# Reading side-chain replacements in a nanobody against ribosomal protein bL25

The target is large ribosomal subunit protein bL25 from Corynebacterium diphtheriae.

Target sequence: MADYTTIAAQPRNEFGKGFARRLRVAGQVPGVIYGVDVEAPIHFSINRLELHAVLRAHGVNAIIELDIEGEKHLTMIKHVDQNVLTLNADHVDLLAIKRGEKVEVEVPVVLTGETAPGTTLVQDADVVLVEADVLSIPEEITFSVEGLDVDSKVLAGDLAMPANTSLVADAETVIASVNHEEVAEEAEETEGEDAEEAPAAEGEE

Starting nanobody, numbered sequentially along the chain: DVQLQESGGGLVQAGGSLRLSCAASGSIDDLKMIGWWRQAPGKEREFVARILGVRDVRLADSVKGRFTISIDSAENTLALQMNRLKPEDTAVYYCFAFDGRDYWGQGTQVTVSS

In silico complex, binder last:
Amino acid sequence: MADYTTIAAQPRNEFGKGFARRLRVAGQVPGVIYGVDVEAPIHFSINRLELHAVLRAHGVNAIIELDIEGEKHLTMIKHVDQNVLTLNADHVDLLAIKRGEKVEVEVPVVLTGETAPGTTLVQDADVVLVEADVLSIPEEITFSVEGLDVDSKVLAGDLAMPANTSLVADAETVIASVNHEEVAEEAEETEGEDAEEAPAAEGEE
Amino acid sequence: DVQLQESGGGLVQAGGSLRLSCAASGSIDDLKMIGWWRQAPGKEREFVARILGVRDVRLADSVKGRFTISIDSAENTLALQMNRLKPEDTAVYYCFAFDGRDYWGQGTQVTVSS
């Protein structure tokens, strides 16, 4: 069963920079619901502390049931616009969902264990794109790198998919590489794009 | 900001056809949603059809089978093909776009006579 909370929200009819700022000062976060079963975007505001609690408890793919004036909307967090200085949510996009729906989502990959002595682990991808039941999205996929030796690679296809989850990413996608510890400058030469994670808060279309 | 301009409205006899067009000032492919609403005299604005992203089409039950909505990416326009028009379809038709904010066009009058 999906682990989600019903949160009250209020409809929002006023827009613009001044109004949004006043909402945030009052401890509210403006947001929008849209999706395949929604005719027009539904604009709302929600208590910031309640939204942050959901994010802490369930992560970036959290399910929220919004109660807007008695009408309930089952949603998934699609994007959170987070202020880089305060780390507060400034805006949230929610995707309307249905029970039994499958969605493509990015799920964090957590590497456990220690690679062989004299090696260093470089994680090239922190998330992997999968298809899962919307109410059963795994919070993470783990993979043990225990004892992996130099020149080993962890590919997306090597990951064990949780129940009701299938890989969408290319199976040949490199998740992590094991390099020589003494070649730190060569590792810097491979310098990745941003390997740091804020994946669920960004880049949504 | 997205500016929307409707065209193609007019007077048509019942059973006839009409094609509405909506030109957008920015790329339609960058919008999260674009569609058509209508407002008959004395009634509230009501949903007609929309496209979510570029492919997910939804039509109101009252126009299913008669209306078709489409995007022409080359001309950057949204179209509404209206067939088998009824007097009940008489309204001002508004183009609507959404990219995180709502944008409305000025509207174009469609009148269906008996």

All structures and binding effects described here are computed predictions, not measurements.

## Round 1: positions 100 and 101

In the nanobody's CDR3 loop, the replacements are glycine 100 to arginine and arginine 101 to glutamate. The starting design cannot be placed reliably on the target, so the old contacts are unknown.

The variant ranks higher and becomes the reference, the design that edits are built on and compared with. Arg100 forms a salt bridge with target Asp81 and rests against His91, while Glu101 grazes target Gly16 and His43. The charge pairing may anchor the loop, though neither replacement can be credited alone.

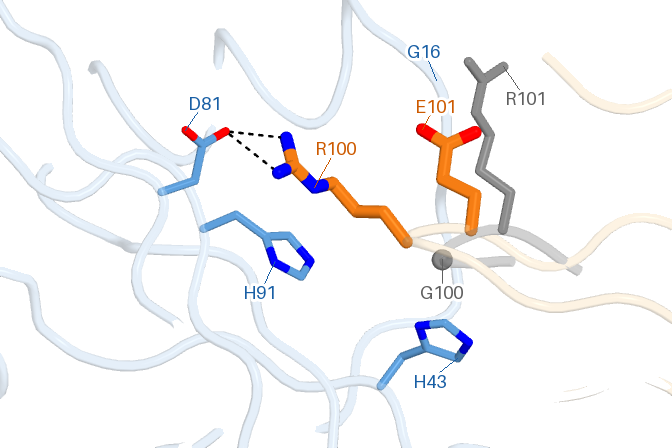
Glycine 100 to arginine and arginine 101 to glutamate, with old side chains gray, new ones orange, and target Gly16, His43, Asp81 and His91 blue. Here and below, any dashes link polar atoms that lie close in one sampled model; the description keeps to bonds found in a majority of the models.

## Round 2: position 32

The replacement is lysine 32 to histidine, in CDR1. The lysine lies against target Tyr34 and forms a salt bridge with Asp93.

This is a poorer predicted binder, and its placement is uncertain. Histidine is shorter and mostly neutral, so it probably cannot maintain the charge pair.

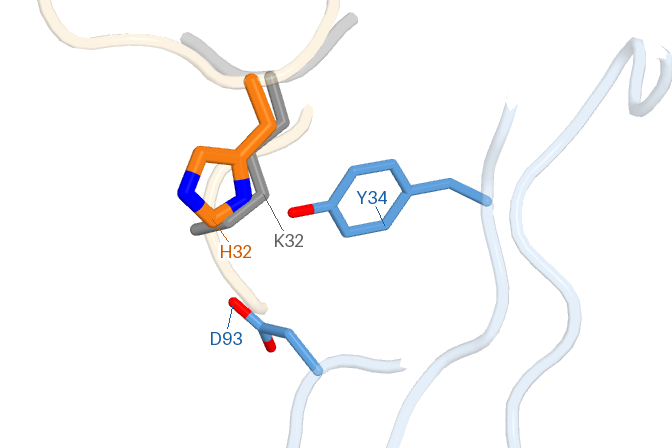
Lysine 32 to histidine, with target Tyr34 and Asp93.

## Round 3: position 98

This round changes phenylalanine 98 to leucine in CDR3. The ring sits against target Val32, Tyr34, Pro41 and His43.

The variant is predicted to bind far more tightly and becomes the reference. Leu98 keeps those contacts except for His43. Binder Glu101 now forms a salt bridge with target Arg12, touches Phe15 and hydrogen-bonds to the Gly16 backbone, although binder Arg50 loses its bond to the backbone of target Val38. The smaller hydrophobic side chain seems to let the rest of the loop settle closer.

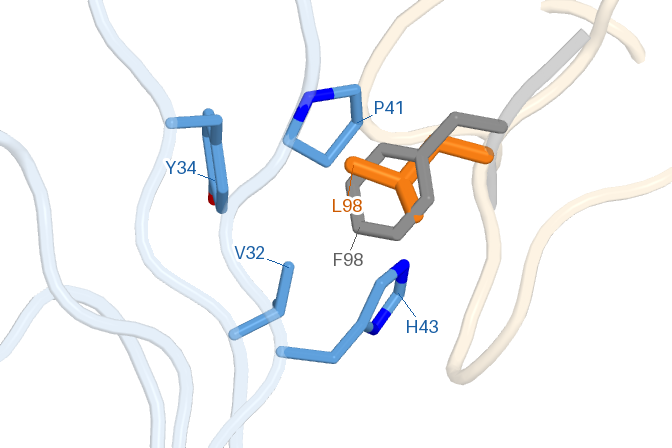
Phenylalanine 98 to leucine, with target Val32, Tyr34, Pro41 and His43.

## Round 4: positions 52 and 98

Leucine 52 to proline, in CDR2, accompanies leucine 98 to isoleucine. Leu52 covers target Tyr34, Gly35 and Val36, and Leu98 meets target Val32, Tyr34 and Pro41.

The pair ranks far lower and gives no dependable complex. Proline may distort CDR2, and isoleucine, which branches next to the backbone, may fit poorly where leucine sat.

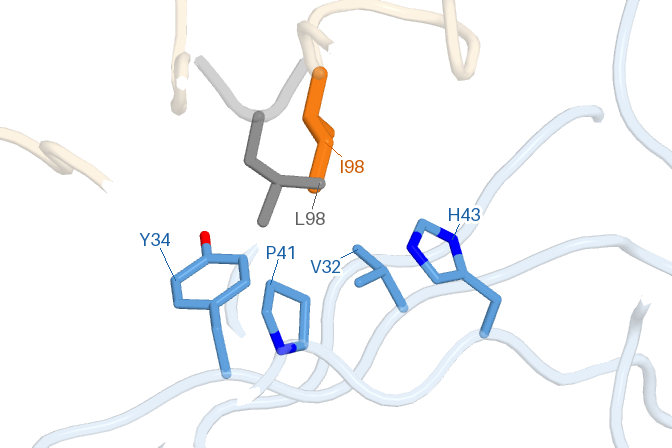
Leucine 98 to isoleucine, with target Val32, Tyr34, Pro41 and His43.

## Round 5: positions 33 and 58

The replacements are methionine 33 to glutamate in CDR1 and arginine 58 to lysine in CDR2. Met33 touches target Pro41, while Arg58 hydrogen-bonds to the backbone of target Val36 and pairs with Glu39.

Predicted binding is much weaker. Glu33 only skims target Tyr34 and Pro41, and Lys58 hardly reaches target Val36. The nanobody shifts, bringing its Trp37 onto target Pro41 and His43 but pulling its Leu98 off Pro41 and its Arg100 off target His91. A charge beside a nonpolar patch, or the loss of arginine's broad hydrogen-bonding group, could be responsible.

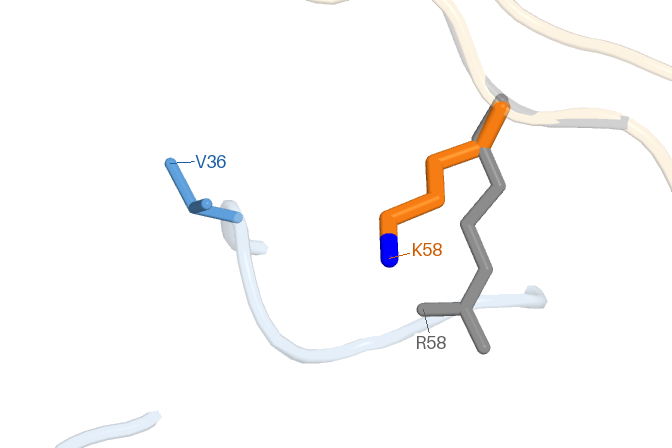
Arginine 58 to lysine near target Val36, with the old binder laid onto the new pose.

## Round 6: positions 52 and 98

Leucine 52 to phenylalanine is combined with leucine 98 to isoleucine. Both leucines contact target Tyr34, with Leu52 also reaching target Gly35 and Val36, and Leu98 target Val32 and Pro41.

The result is a far poorer predicted binder whose position cannot be established. Isoleucine is shared with round 4, which makes it a suspect, but neither round isolates it.

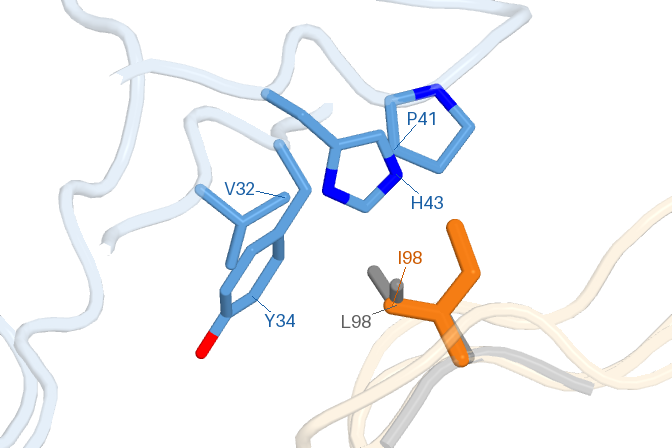
Leucine 98 to isoleucine, with the variant overlaid on the reference pose beside target Val32, Tyr34, Pro41 and His43.

## Round 7: positions 100 and 102

CDR3 receives arginine 100 to glutamine and aspartate 102 to tryptophan. Arg100 engages target Asp81 and His91, close to the like charge of target Arg24. Asp102 touches and hydrogen-bonds to target His43.

This variant ranks far lower, with no trustworthy binding geometry. Tryptophan may be too bulky beside that histidine and cannot accept a hydrogen bond as aspartate does, although this round alone cannot separate the replacements.

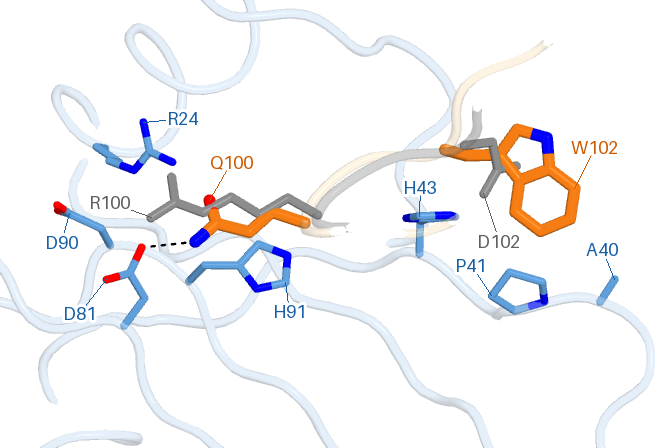
Arginine 100 to glutamine and aspartate 102 to tryptophan, with target Arg24, His43, Asp81 and His91.

## Round 8: positions 52 and 100

Here the replacements are leucine 52 to tyrosine and arginine 100 to asparagine. Leu52 lies along target Tyr34, Gly35 and Val36, and Arg100 contacts target Asp81 and His91.

The design is predicted to bind more weakly. Tyr52 preserves the leucine's contacts. Asn100 touches target His91 and bonds to it through its own backbone, but does not reach Asp81. Binder Arg58 also loses its bond to target Val36. These missing polar contacts plausibly account for the decline.

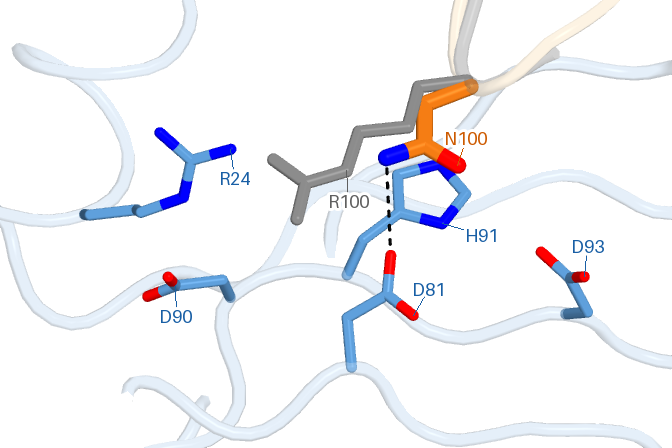
Arginine 100 to asparagine, with target Arg24, Asp81 and His91.

## Round 9: position 98

The sole replacement is leucine 98 to asparagine, at the patch formed by target Val32, Tyr34 and Pro41.

It ranks lower. Asn98 hydrogen-bonds to target Tyr34 and still touches Pro41, but leaves Val32. Binder Arg50 and Arg58 gain polar contacts, while binder Lys32, Leu52 and Glu101 each lose some packing. Asparagine is roughly leucine's shape, so the result suggests that added polar bonds do not repay the loss of hydrophobic contact here.

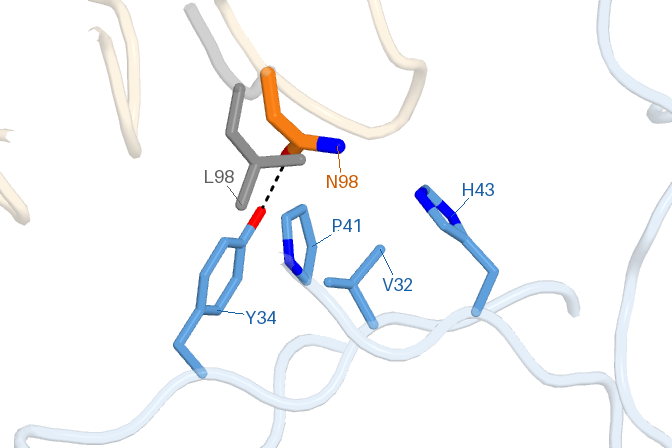
Leucine 98 to asparagine, with target Val32, Tyr34, Pro41 and His43.

## Round 10: position 100

Arginine 100 to glutamine now appears alone. The arginine pairs with target Asp81, leans on His91 and lies near Arg24.

Predicted binding is about the same, and the reference keeps its arginine. Gln100 hydrogen-bonds to target Asp81, stays against His91 and bonds to it through its own backbone. Losing the salt bridge may be offset by these bonds and by relief of the repulsion from target Arg24. This points to Trp102 as the main liability in round 7.

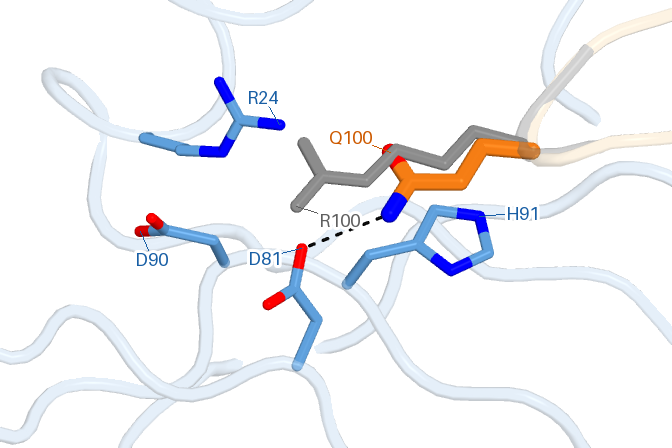
Arginine 100 to glutamine, with target Arg24, Asp81, Asp90 and His91.

## Round 11: positions 98 and 102

Leucine 98 to phenylalanine comes with aspartate 102 to glycine. Leu98 occupies the target's Val32, Tyr34 and Pro41 patch, and Asp102 bonds to target His43.

The variant is a much poorer predicted binder, and its contacts cannot be assigned. Phenylalanine reverses the favorable replacement of round 3, while glycine removes the side chain that held the histidine and may loosen the loop.

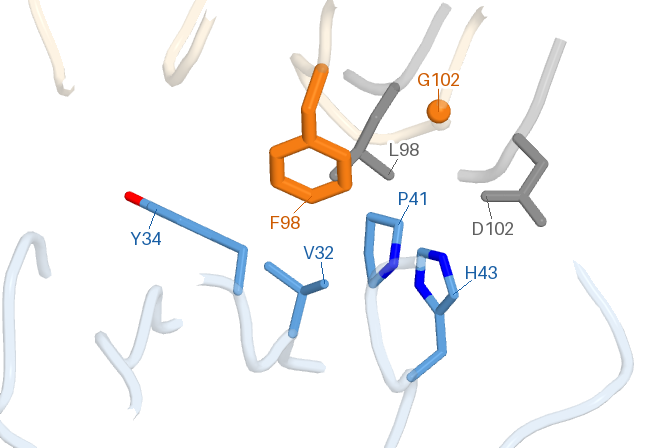
Leucine 98 to phenylalanine and aspartate 102 to glycine, with target Val32, Tyr34, Pro41 and His43.

## Round 12: positions 32 and 33

CDR1 receives lysine 32 to arginine and methionine 33 to glutamine. Lys32 touches target Tyr34 and pairs with Asp93, and Met33 rests on target Pro41.

The design ranks higher, and both replacements enter the reference. Arg32 retains the lysine's contacts and adds a salt bridge with target Asp81. Gln33 only brushes target Tyr34, Glu39 and Pro41, and binder Leu52 slips off target Val36. Arginine's ability to span neighboring aspartates is a likely benefit, but a contribution from glutamine cannot be excluded.

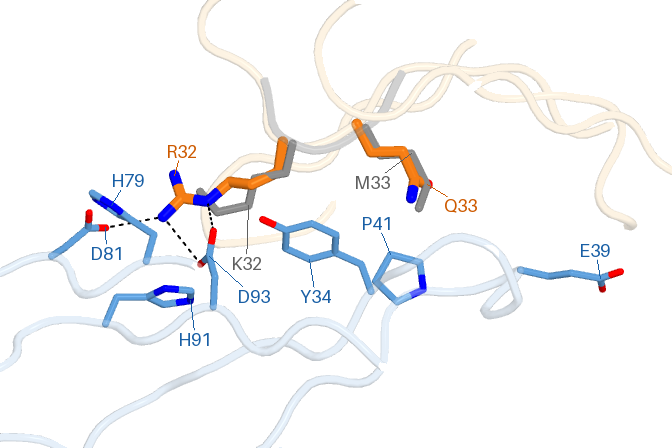
Lysine 32 to arginine and methionine 33 to glutamine, with target Tyr34, Glu39, Pro41, Asp81 and Asp93.

## Round 13: positions 32 and 58

The replacements are arginine 32 to isoleucine and arginine 58 to lysine. Arg32 bridges target Asp81 and Asp93 beside Tyr34. Arg58 bonds to the backbone of target Val36 and Asp37 and pairs with Glu39.

Binding is predicted to weaken. Ile32 keeps only the contact with target Tyr34, and Lys58 scarcely meets the arginine's partners. Binder Leu52 regains target Val36, while binder Leu98 loses target Tyr34. Both edited sites give up salt bridges, so either could explain the result.

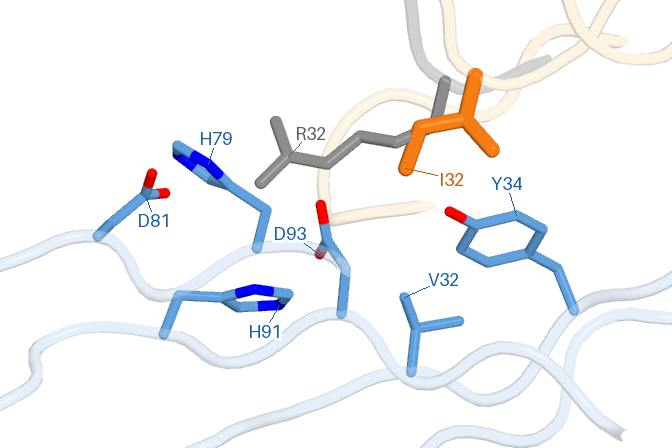
Arginine 32 to isoleucine, with target Tyr34, Asp81 and Asp93.

## Round 14: positions 96 and 102

Phenylalanine 96 to tyrosine joins aspartate 102 to histidine in CDR3. Phe96 lies against target Pro41, and Asp102 bonds to target His43.

The combination ranks lower. Tyr96 still touches target Pro41, and His102 keeps the hydrogen bond while adding contact with target Phe15. The contacts do not explain this decline.

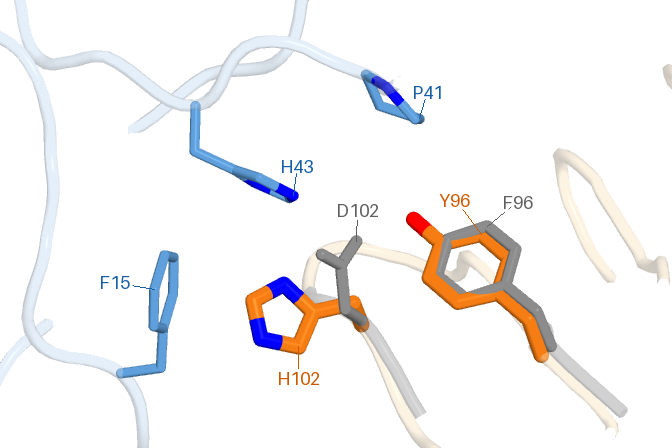
Phenylalanine 96 to tyrosine and aspartate 102 to histidine, with target Phe15, Pro41 and His43.

## Round 15: positions 100 and 101

This round changes arginine 100 to tyrosine and glutamate 101 to arginine. Arg100 holds target Asp81 and His91, while Glu101 engages target Arg12, Phe15 and the Gly16 backbone.

A poorer predicted binder results. Tyr100 touches both of the arginine's partners, with a hydrogen bond in place of the salt bridge. Arg101 retains only target Phe15, and binder Arg58 loses packing against target Asp37. Since round 10 tolerates a neutral residue at 100, the charge reversal near target Arg12 is the likelier cause.

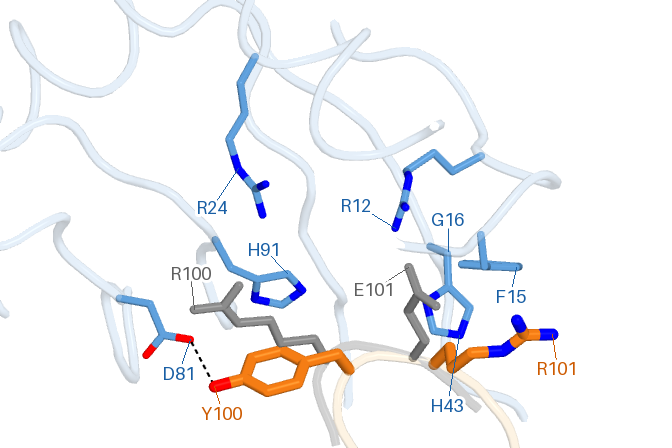
Arginine 100 to tyrosine and glutamate 101 to arginine, with target Arg12, Phe15, Gly16, Asp81 and His91.

## Round 16: positions 50 and 98

Arginine 50 to tyrosine, in CDR2, is paired with leucine 98 to tyrosine. Arg50 hydrogen-bonds to the backbone of target Gly35 and Val36, and Leu98 sits on target Val32, Tyr34 and Pro41.

The variant is predicted to bind far more weakly, and its orientation is unresolved. A ring at 98 may crowd the patch, as phenylalanine seems to, and Tyr50 is unlikely to reproduce the arginine's backbone bonds.

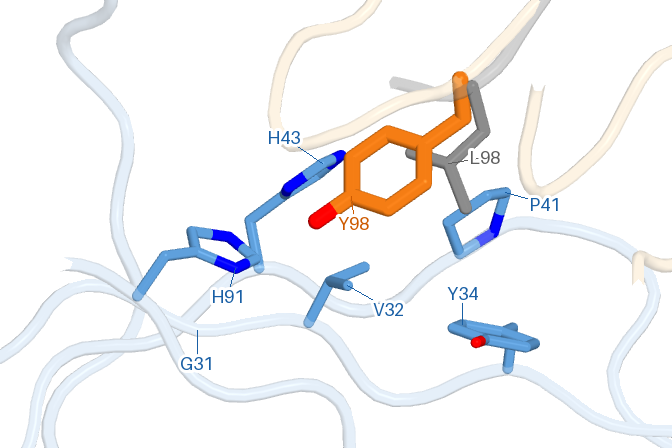
Leucine 98 to tyrosine, with the variant overlaid on the reference pose beside target Val32, Tyr34, Pro41 and His43.

## Round 17: position 101

The replacement is glutamate 101 to aspartate. The glutamate pairs with target Arg12, lies against Phe15 and bonds to the Gly16 backbone.

The design ranks far lower. Asp101 loses all of these contacts and pairs with target Arg24 instead, while binder Arg58 loses its salt bridge to target Glu39 and its packing against Asp37. The charge is unchanged and the side chain is only one carbon shorter, so reach appears to be decisive.

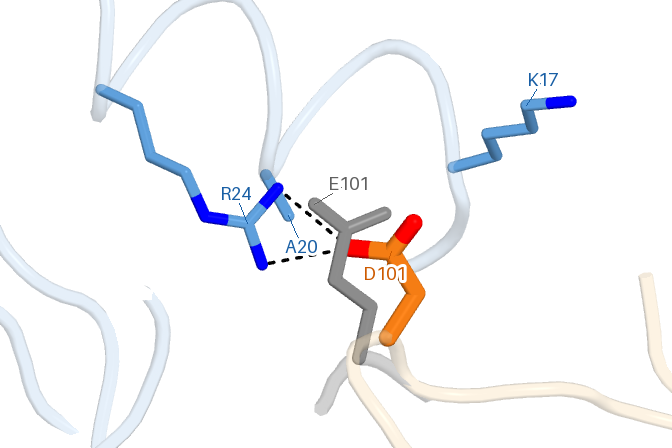
Glutamate 101 to aspartate near target Lys17, Ala20 and Arg24, with the old binder laid onto the new pose.

## Round 18: positions 98 and 100

Leucine 98 to phenylalanine is combined with arginine 100 to histidine. Leu98 contacts target Val32, Tyr34 and Pro41, and Arg100 engages target Asp81 and His91.

This is a far poorer predicted binder, with no reliable model of the complex. Round 3 already disfavors phenylalanine, and histidine may add to the cost by falling short of target Asp81.

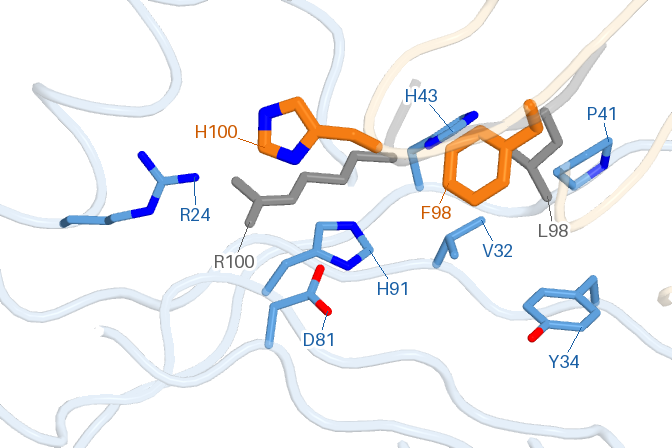
Leucine 98 to phenylalanine and arginine 100 to histidine, with the variant overlaid on the reference pose beside target Val32, Tyr34, Pro41, Asp81 and His91.

## The final design and what the target wants

The best design is the reference from round 12. It carries Arg32, Gln33, Leu98, Arg100 and Glu101, ranks far higher than the start, and has a confidently predicted interface.

Final sequence: DVQLQESGGGLVQAGGSLRLSCAASGSIDDLRQIGWWRQAPGKEREFVARILGVRDVRLADSVKGRFTISIDSAENTLALQMNRLKPEDTAVYYCFALDREDYWGQGTQVTVSS

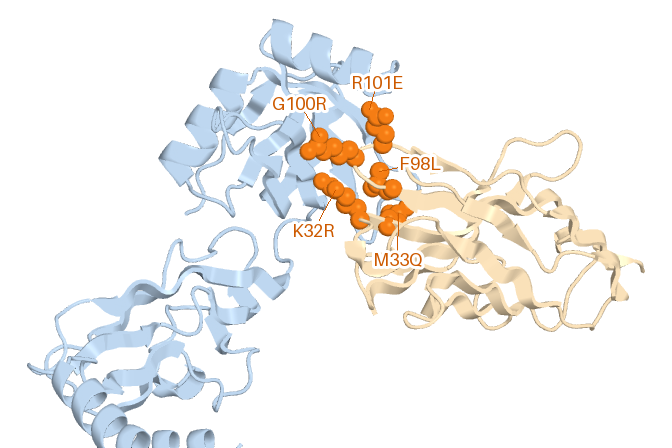
The final complex, with the target pale blue, the binder pale orange and side chains that differ from the start as orange spheres.

The predictions favor a snug hydrophobic center on target Val32, Tyr34 and Pro41. Leucine at binder position 98 suits it better than phenylalanine or asparagine, with binder Leu52 and Phe96 alongside.

Around that center, they favor long side chains that match the target's charges. Binder Arg32 spans target Asp81 and Asp93, and binder Glu101 reaches target Arg12 and the Gly16 backbone. Position 100 accepts arginine or glutamine, both of which engage target Asp81 and His91. Binder Arg50 and Arg58 hold the target backbone from Gly35 to Asp37, and binder Asp102 bonds to target His43, although these positions are changed only alongside others. Binder Trp37 and Phe47 against target Glu39, and binder Arg55 paired with target Glu104, remain untested.

The clearest things to avoid, by these predictions, are an aromatic or polar residue at 98, histidine at 32 and the shorter aspartate at 101. Paired replacements also argue, less directly, against isoleucine at 98, lysine at 58, a positive charge at 101 and tryptophan at 102.